The target was a bacterial protein containing a DUF3782 domain. Its site consisted mainly of β-strands bearing aliphatic and aromatic side chains, bordered by loops that included several polar residues.

Target sequence: MEVVSSSVRVSKEGKHLEIDVLAYTNGELNTAYIVEVKSHAREESITQLKSILQRFRSFFSEHKDKKLYGILASVDLSNELREKILQEGFYVARIHDQVFELDIPDNFQPRPY

The starting design was a helical minibinder of 65 residues: SLKKRIIRILKRKAKAAIRKFEKAEKKEKKGGKKGKKKYDKKLKKAFKKLIALYLMVFLLERQAQ

Structure prediction before any mutation:
Amino acid sequence: MEVVSSSVRVSKEGKHLEIDVLAYTNGELNTAYIVEVKSHAREESITQLKSILQRFRSFFSEHKDKKLYGILASVDLSNELREKILQEGFYVARIHDQVFELDIPDNFQPRPY
Amino acid sequence: SLKKRIIRILKRKAKAAIRKFEKAEKKEKKGGKKGKKKYDKKLKKAFKKLIALYLMVFLLERQAQ
């Protein structure tokens, strides 16, 4: 079973988590993708996404056994920042001549959380 | 097939979102700081929809393996 939700907001014990897009499967892959969307990605965007990934399981106990991957989607993205996002193990999603797609170089190894 | 039809619709919606992005960018120049804020909000909303649709196709393709 595959689920995709946008604008996910969860509150638990006075703490809040907000996810721009959450996608997951409960099948054999047992994986979730957490997406943050920026018009202008910055280094702090990376820190924000890491924080969301680290906190995710505490808000979603039904997903505690899943592998978690981060995706940072941005319109404006310098090549320098793109490399930093990939080095952190996050997928990059871009808008250029194509509407959007994952920017996956041949040597990219996404980091599971 | 139904899957190919869904993908074609997603690509067309994505092209429309890019056109709206370009129009919002032109209005941003007229609107100054408030125009930039409205542009960012519209961009984020359009991206969320497109990314959600893209990821649905991505997950369906992985399940078919």

All structures and outcomes here came from computational prediction, and none was confirmed by experiment. Each mutant was made from the best design so far, the incumbent, and compared with it. The starting design could not be placed on the target with confidence.

After L43I, the predicted interface was plausibly more stable. The binder now took up a defined position, with Ile43 of its second helix against Val75 in a target loop. Isoleucine branches closer to the backbone than leucine and may have fitted there better, although there was no reliable earlier pose for comparison. The mutant became the incumbent.

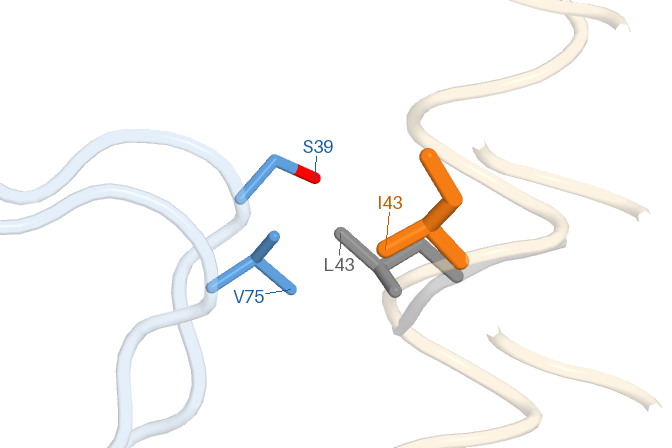
L43I is shown with the old side chain in gray, the new one in orange, and target residues Ser39 and Val75 in blue. Each close-up shows one of several predicted models, with close polar atoms joined by dashes; some don't hold up in repeat predictions, and the text doesn't count them.

Predicted binding after K44R/L59F was worse than that of the incumbent. In the binder's second helix, Lys44 had rested on target Val37, and Leu59 on target Glu2, Ala23, Tyr24 and Tyr33. With both side chains enlarged, the binder could no longer be placed reliably. Crowding was a possible cause, but this mutant did not separate the two changes, and both were dropped.

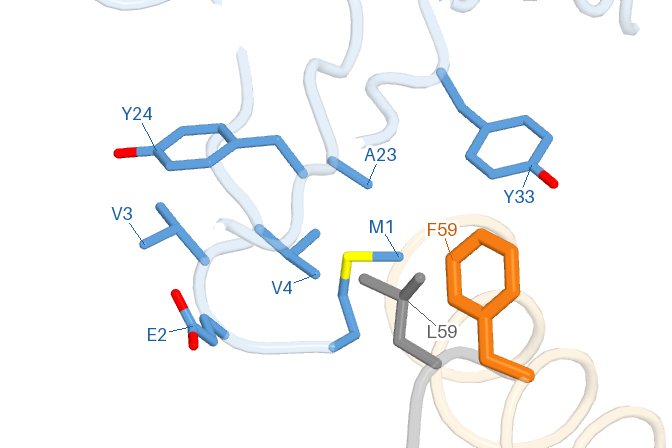
L59F is shown with target residues including Glu2, Val4, Ala23, Tyr24 and Tyr33.

E25K/I51V yielded a binder expected to grip the target more firmly. In the first helix, Glu25 had only grazed target Val75, whereas Lys25 formed a salt bridge with target Asp76. In the second, Ile51 had touched target Val21, Val35, Ala73 and Phe100, of which the smaller valine retained only Phe100. Binder Phe58 also reached target Leu102, while binder Glu22 left target Gln98. A positive charge beside an acidic loop may have outweighed the lost packing, though neither change was tested alone. Both were kept.

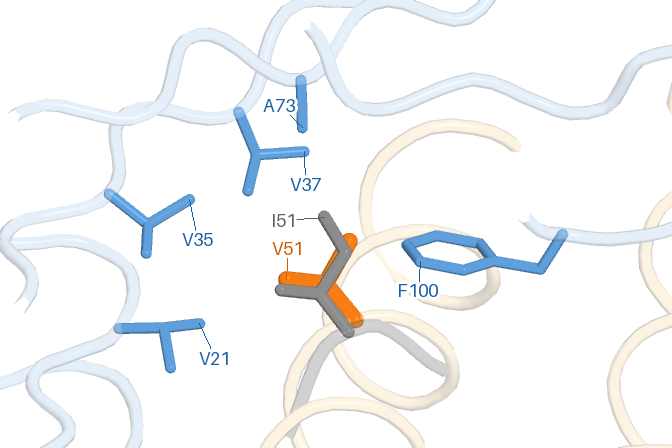
I51V is shown among target Val21, Val35, Val37, Ala73 and Phe100.

I18V/F21Y left the modelled hold on the target about as it was. In the first helix, Ile18 had brushed target Gln98 and Phe100, and valine brushed only Gln98. Binder Tyr21 lay on target Val75 and Ile95 just as phenylalanine had, suggesting that its hydroxyl added little. Binder Val51 gained contact with target Val21, but binder Asp40 lost its hydrogen bonds to target Ser39 and His40. The incumbent stayed.

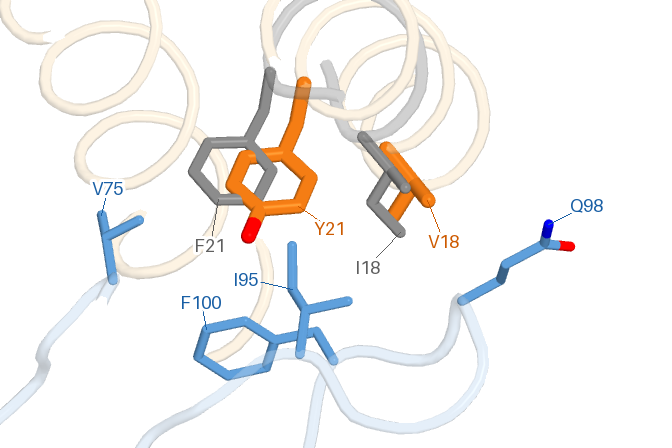
F21Y and I18V are shown beside target Val75, Ile95, Gln98 and Phe100.

The D40S mutant was predicted to bind more tightly than the incumbent. Asp40, in the binder's loop, had made a backbone hydrogen bond to target Ser39 and a hydrogen bond to target His40. Serine made no lasting contact, although binder Glu22 returned to target Gln98. These contacts did not readily explain the gain. The change was carried forward.

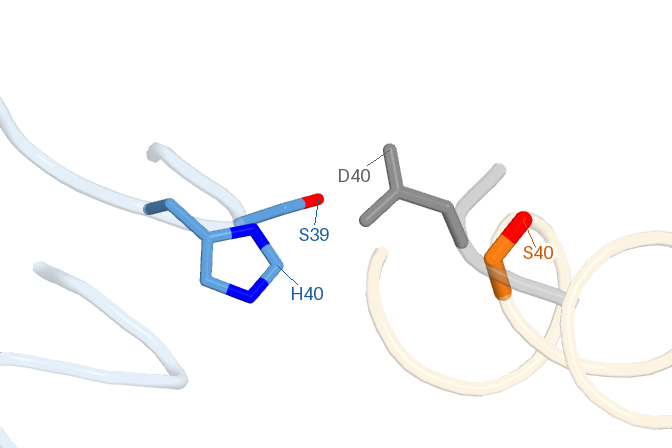
D40S is shown next to target Ser39 and His40.

With K37A/Y54F, the computed interface was plausibly more stable. Lys37 in the binder's loop had lacked a steady partner, but Ala37 made a backbone hydrogen bond to target His40. In the second helix, Phe54 kept the tyrosine's contacts with target Phe100 and Leu102 and added Glu101. Binder Tyr39 settled onto target Ser39 and Val75 and hydrogen-bonded to Asp76, while binder Glu22, Lys25 and Ile43 lost their respective contacts with target Gln98, Asp76 and Val75. A reseated loop, a less polar ring on a hydrophobic patch, or both could have been responsible. The pair was retained.

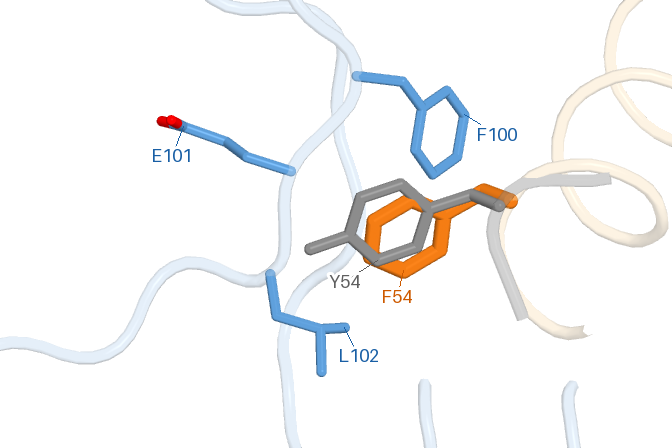
Y54F is shown against target Phe100, Glu101 and Leu102.

Binding after F58Y/Q63H was computed to be far worse than that of the incumbent. Near the end of the second helix, Phe58 had contacted target Tyr33 and Leu102, but tyrosine kept only Tyr33. Binder His63 touched target Glu2, as glutamine had, and added a hydrogen bond to it. Binder Leu55 gained target Ile71, yet binder Phe54 left target Glu101, and binder Arg62 lost its hydrogen bond to target Tyr33. A hydroxyl in nonpolar surroundings may have been costly, though the histidine could not be excluded. Neither change was kept.

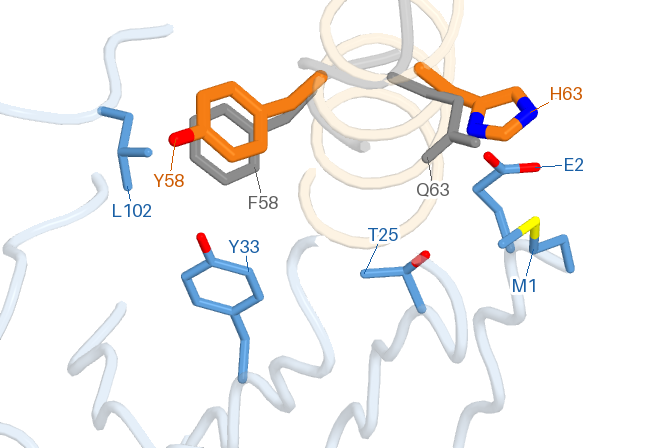
Q63H and F58Y are shown with target Met1, Glu2, Thr25, Tyr33 and Leu102.

F47L yielded a binder predicted to grip the target far less firmly. From the second helix, Phe47 had spanned target Val37, Ala73, Ser74, Val75, Ile95 and Phe100. Leucine reached only Val37, Val75 and Ile95. Binder Ile18 also lost target Phe100, and binder Tyr39 lost its packing on target Val75 and its hydrogen bond to Asp76, although binder Val51 gained target Val35. Leucine, though hydrophobic, apparently could not fill the space occupied by the ring. Phenylalanine was retained.

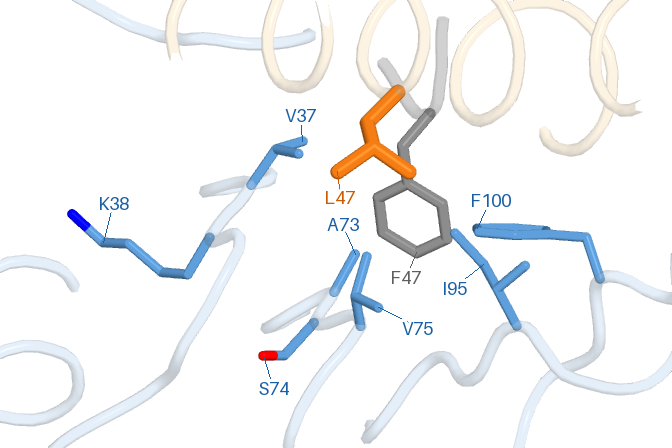
F47L is shown among target residues including Val37, Ala73, Val75, Ile95 and Phe100.

L55F left the predicted hold on the target essentially unchanged. Leu55, in the second helix, had touched only target Ala23. Phenylalanine extended to target Tyr33, Val35 and Ile71 as well, and binder Val51 gained target Val35 and Val37. There seemed to be room for a ring, but the extra contacts brought no clear benefit, and the change was set aside.

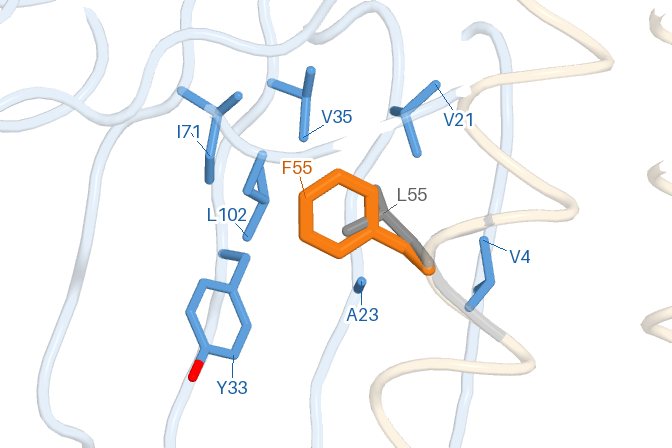
L55F is shown with nearby target residues including Ala23, Tyr33, Val35 and Ile71.

Set against the incumbent, the A14I mutant was expected to bind more tightly. Neither alanine nor isoleucine at this first-helix position made steady contact with the target, so the interface offered no explanation. The larger side chain may have improved packing within the binder itself. This mutant became the incumbent.

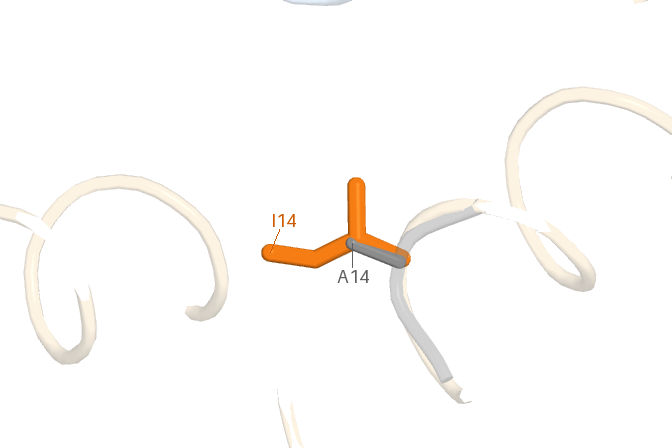
A14I is shown with no target residue close enough to be drawn.

After L50F, the modelled interface was plausibly far less stable. Leu50 in the second helix had lain against target Phe100, and phenylalanine kept that contact while adding target Ile95. The contacts alone did not account for so large a loss, although the rigid ring may have fitted only with strain. Leucine stayed.

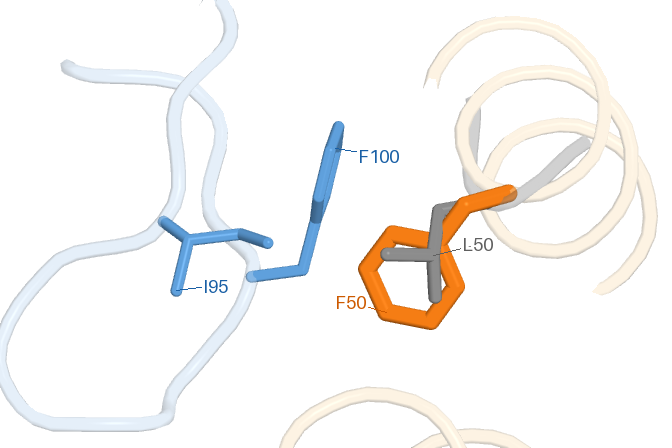
L50F is shown beside target Ile95 and Phe100.

Predicted binding after L55F/L59F was worse than that of the incumbent. Both second-helix rings kept the leucines' partners, with Phe55 adding target Val4, Tyr33 and Ile71, and Phe59 adding target Val4 and Thr25. Binder Ile18 and Val51 gained target Ile95 and Val35, respectively, but binder Phe54, Phe58 and Leu60 lost target Glu101, Leu102 and Glu2. The added bulk seemed to displace neighboring side chains, and the pair was discarded.

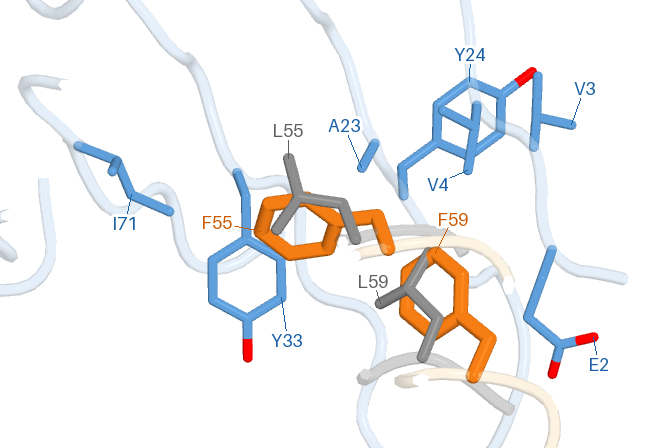
L59F and L55F are shown with target residues including Glu2, Val4, Ala23, Tyr33 and Ile71.

L59F alone yielded a binder computed to grip less firmly. The ring kept the leucine's contacts with target Glu2, Ala23, Tyr24 and Tyr33 and added Val4. Binder Ile18 again reached target Ile95, and binder Leu60 again lost target Glu2. Leucine probably matched this strand surface better, which could also help explain both double mutants containing L59F. The incumbent stood.

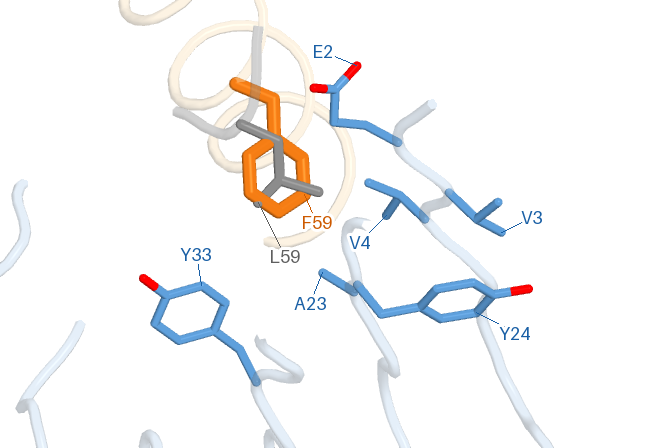
L59F is shown against target Glu2, Val3, Val4, Ala23, Tyr24 and Tyr33.

L55F, now made in the design carrying Ile14, left the expected hold about as it was. Phenylalanine once more reached beyond target Ala23 to Tyr33, Val35 and Ile71, and binder Val51 gained target Val35. The position thus appeared to tolerate either hydrophobic side chain in both backgrounds. The change was not adopted.

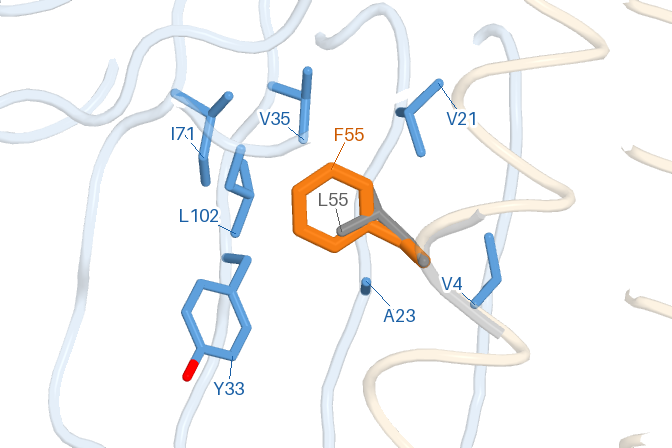
L55F is shown among target Val4, Val21, Ala23, Tyr33, Val35, Ile71 and Leu102.

The F47D mutant was predicted to bind far more weakly than the incumbent. Binder Phe47 had occupied the largely nonpolar patch around target Val37, Ala73, Val75, Ile95 and Phe100, and with aspartate no dependable pose emerged. A short, charged side chain would presumably leave that space unfilled and be costly to remove from water. The change was rejected.

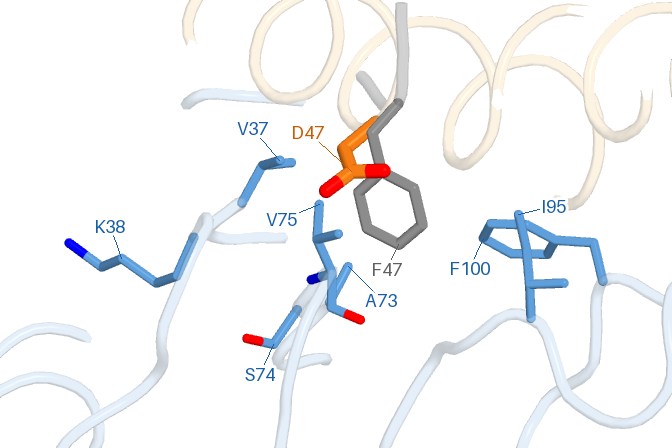
F47D, laid onto the earlier design's pose, is shown with target residues including Val37, Ala73, Val75, Ile95 and Phe100.

Following F54I/M56Y, the computed interface was plausibly less stable. In the second helix, Ile54 kept target Phe100 but lacked the ring's contacts with Glu101 and Leu102, while Tyr56 rested on target Val4 as methionine had. Binder Leu50 and Val51 lost target Phe100 and Val21, respectively. In exchange, binder Lys3 formed a salt bridge with target Glu2, and binder Glu22 and Val51 met target Ile95 and Ala73. Shorter reach at binder position 54 was a possible cause, but was not isolated. Neither change was kept.

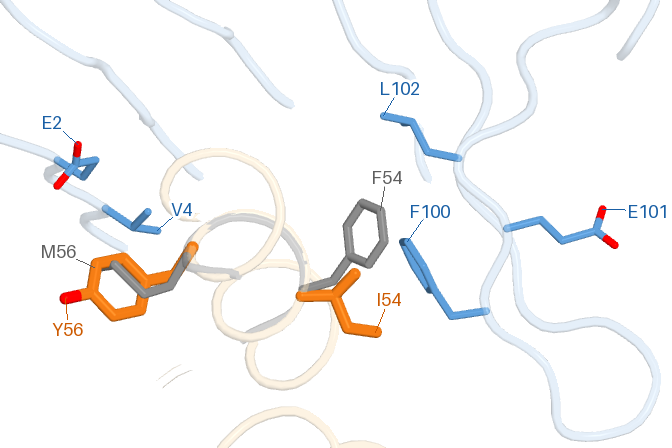
F54I and M56Y are shown with target Glu2, Val4, Phe100, Glu101 and Leu102.

The best design therefore carried A14I/E25K/K37A/D40S/L43I/I51V/Y54F. It had a confidently modelled interface and was predicted to bind far better than the starting design.

Final sequence: SLKKRIIRILKRKIKAAIRKFEKAKKKEKKGGKKGKAKYSKKIKKAFKKLVALFLMVFLLERQAQ

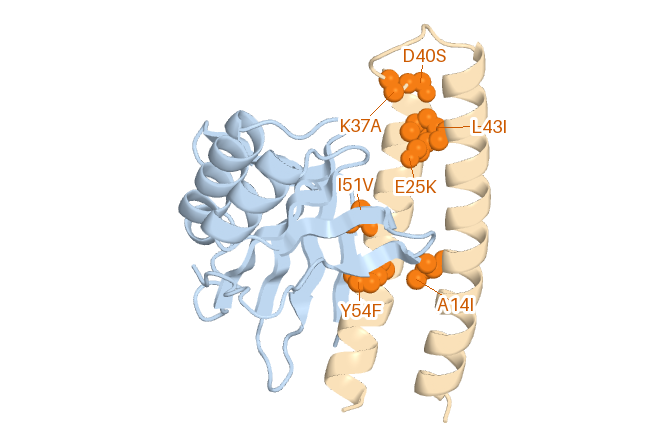
The final complex is shown with the target in pale blue, the binder in pale orange, and side chains that differ from the start as orange spheres.

Overall, the predictions favored a binder that laid a hydrophobic helix across the target's strands. The clearest requirement was the ring of binder Phe47, seated among target Val37, Val75, Ile95 and Phe100. Leucine was preferred to phenylalanine at binder positions 50 and 59, whereas position 55 accepted either. Phenylalanines at binder positions 54 and 58 covered target Leu102, though their support came only from paired changes. From the first helix, Ile18 and Phe21 extended the packing to the area around target Phe100 and Ile95.

Polar contacts bordered this core, joining binder Ala37, Tyr39, Lys48 and Arg62 to target His40, Asp76, Asp20 and Tyr33, respectively. The predictions also favored isoleucine at binder positions 14 and 43 and serine at 40, although none held a steady target contact in the final complex. They disfavored a smaller or charged residue at binder position 47, rings at 50 or 59, and the pairs F58Y/Q63H and F54I/M56Y. Touching more of the target did not in itself improve predicted binding.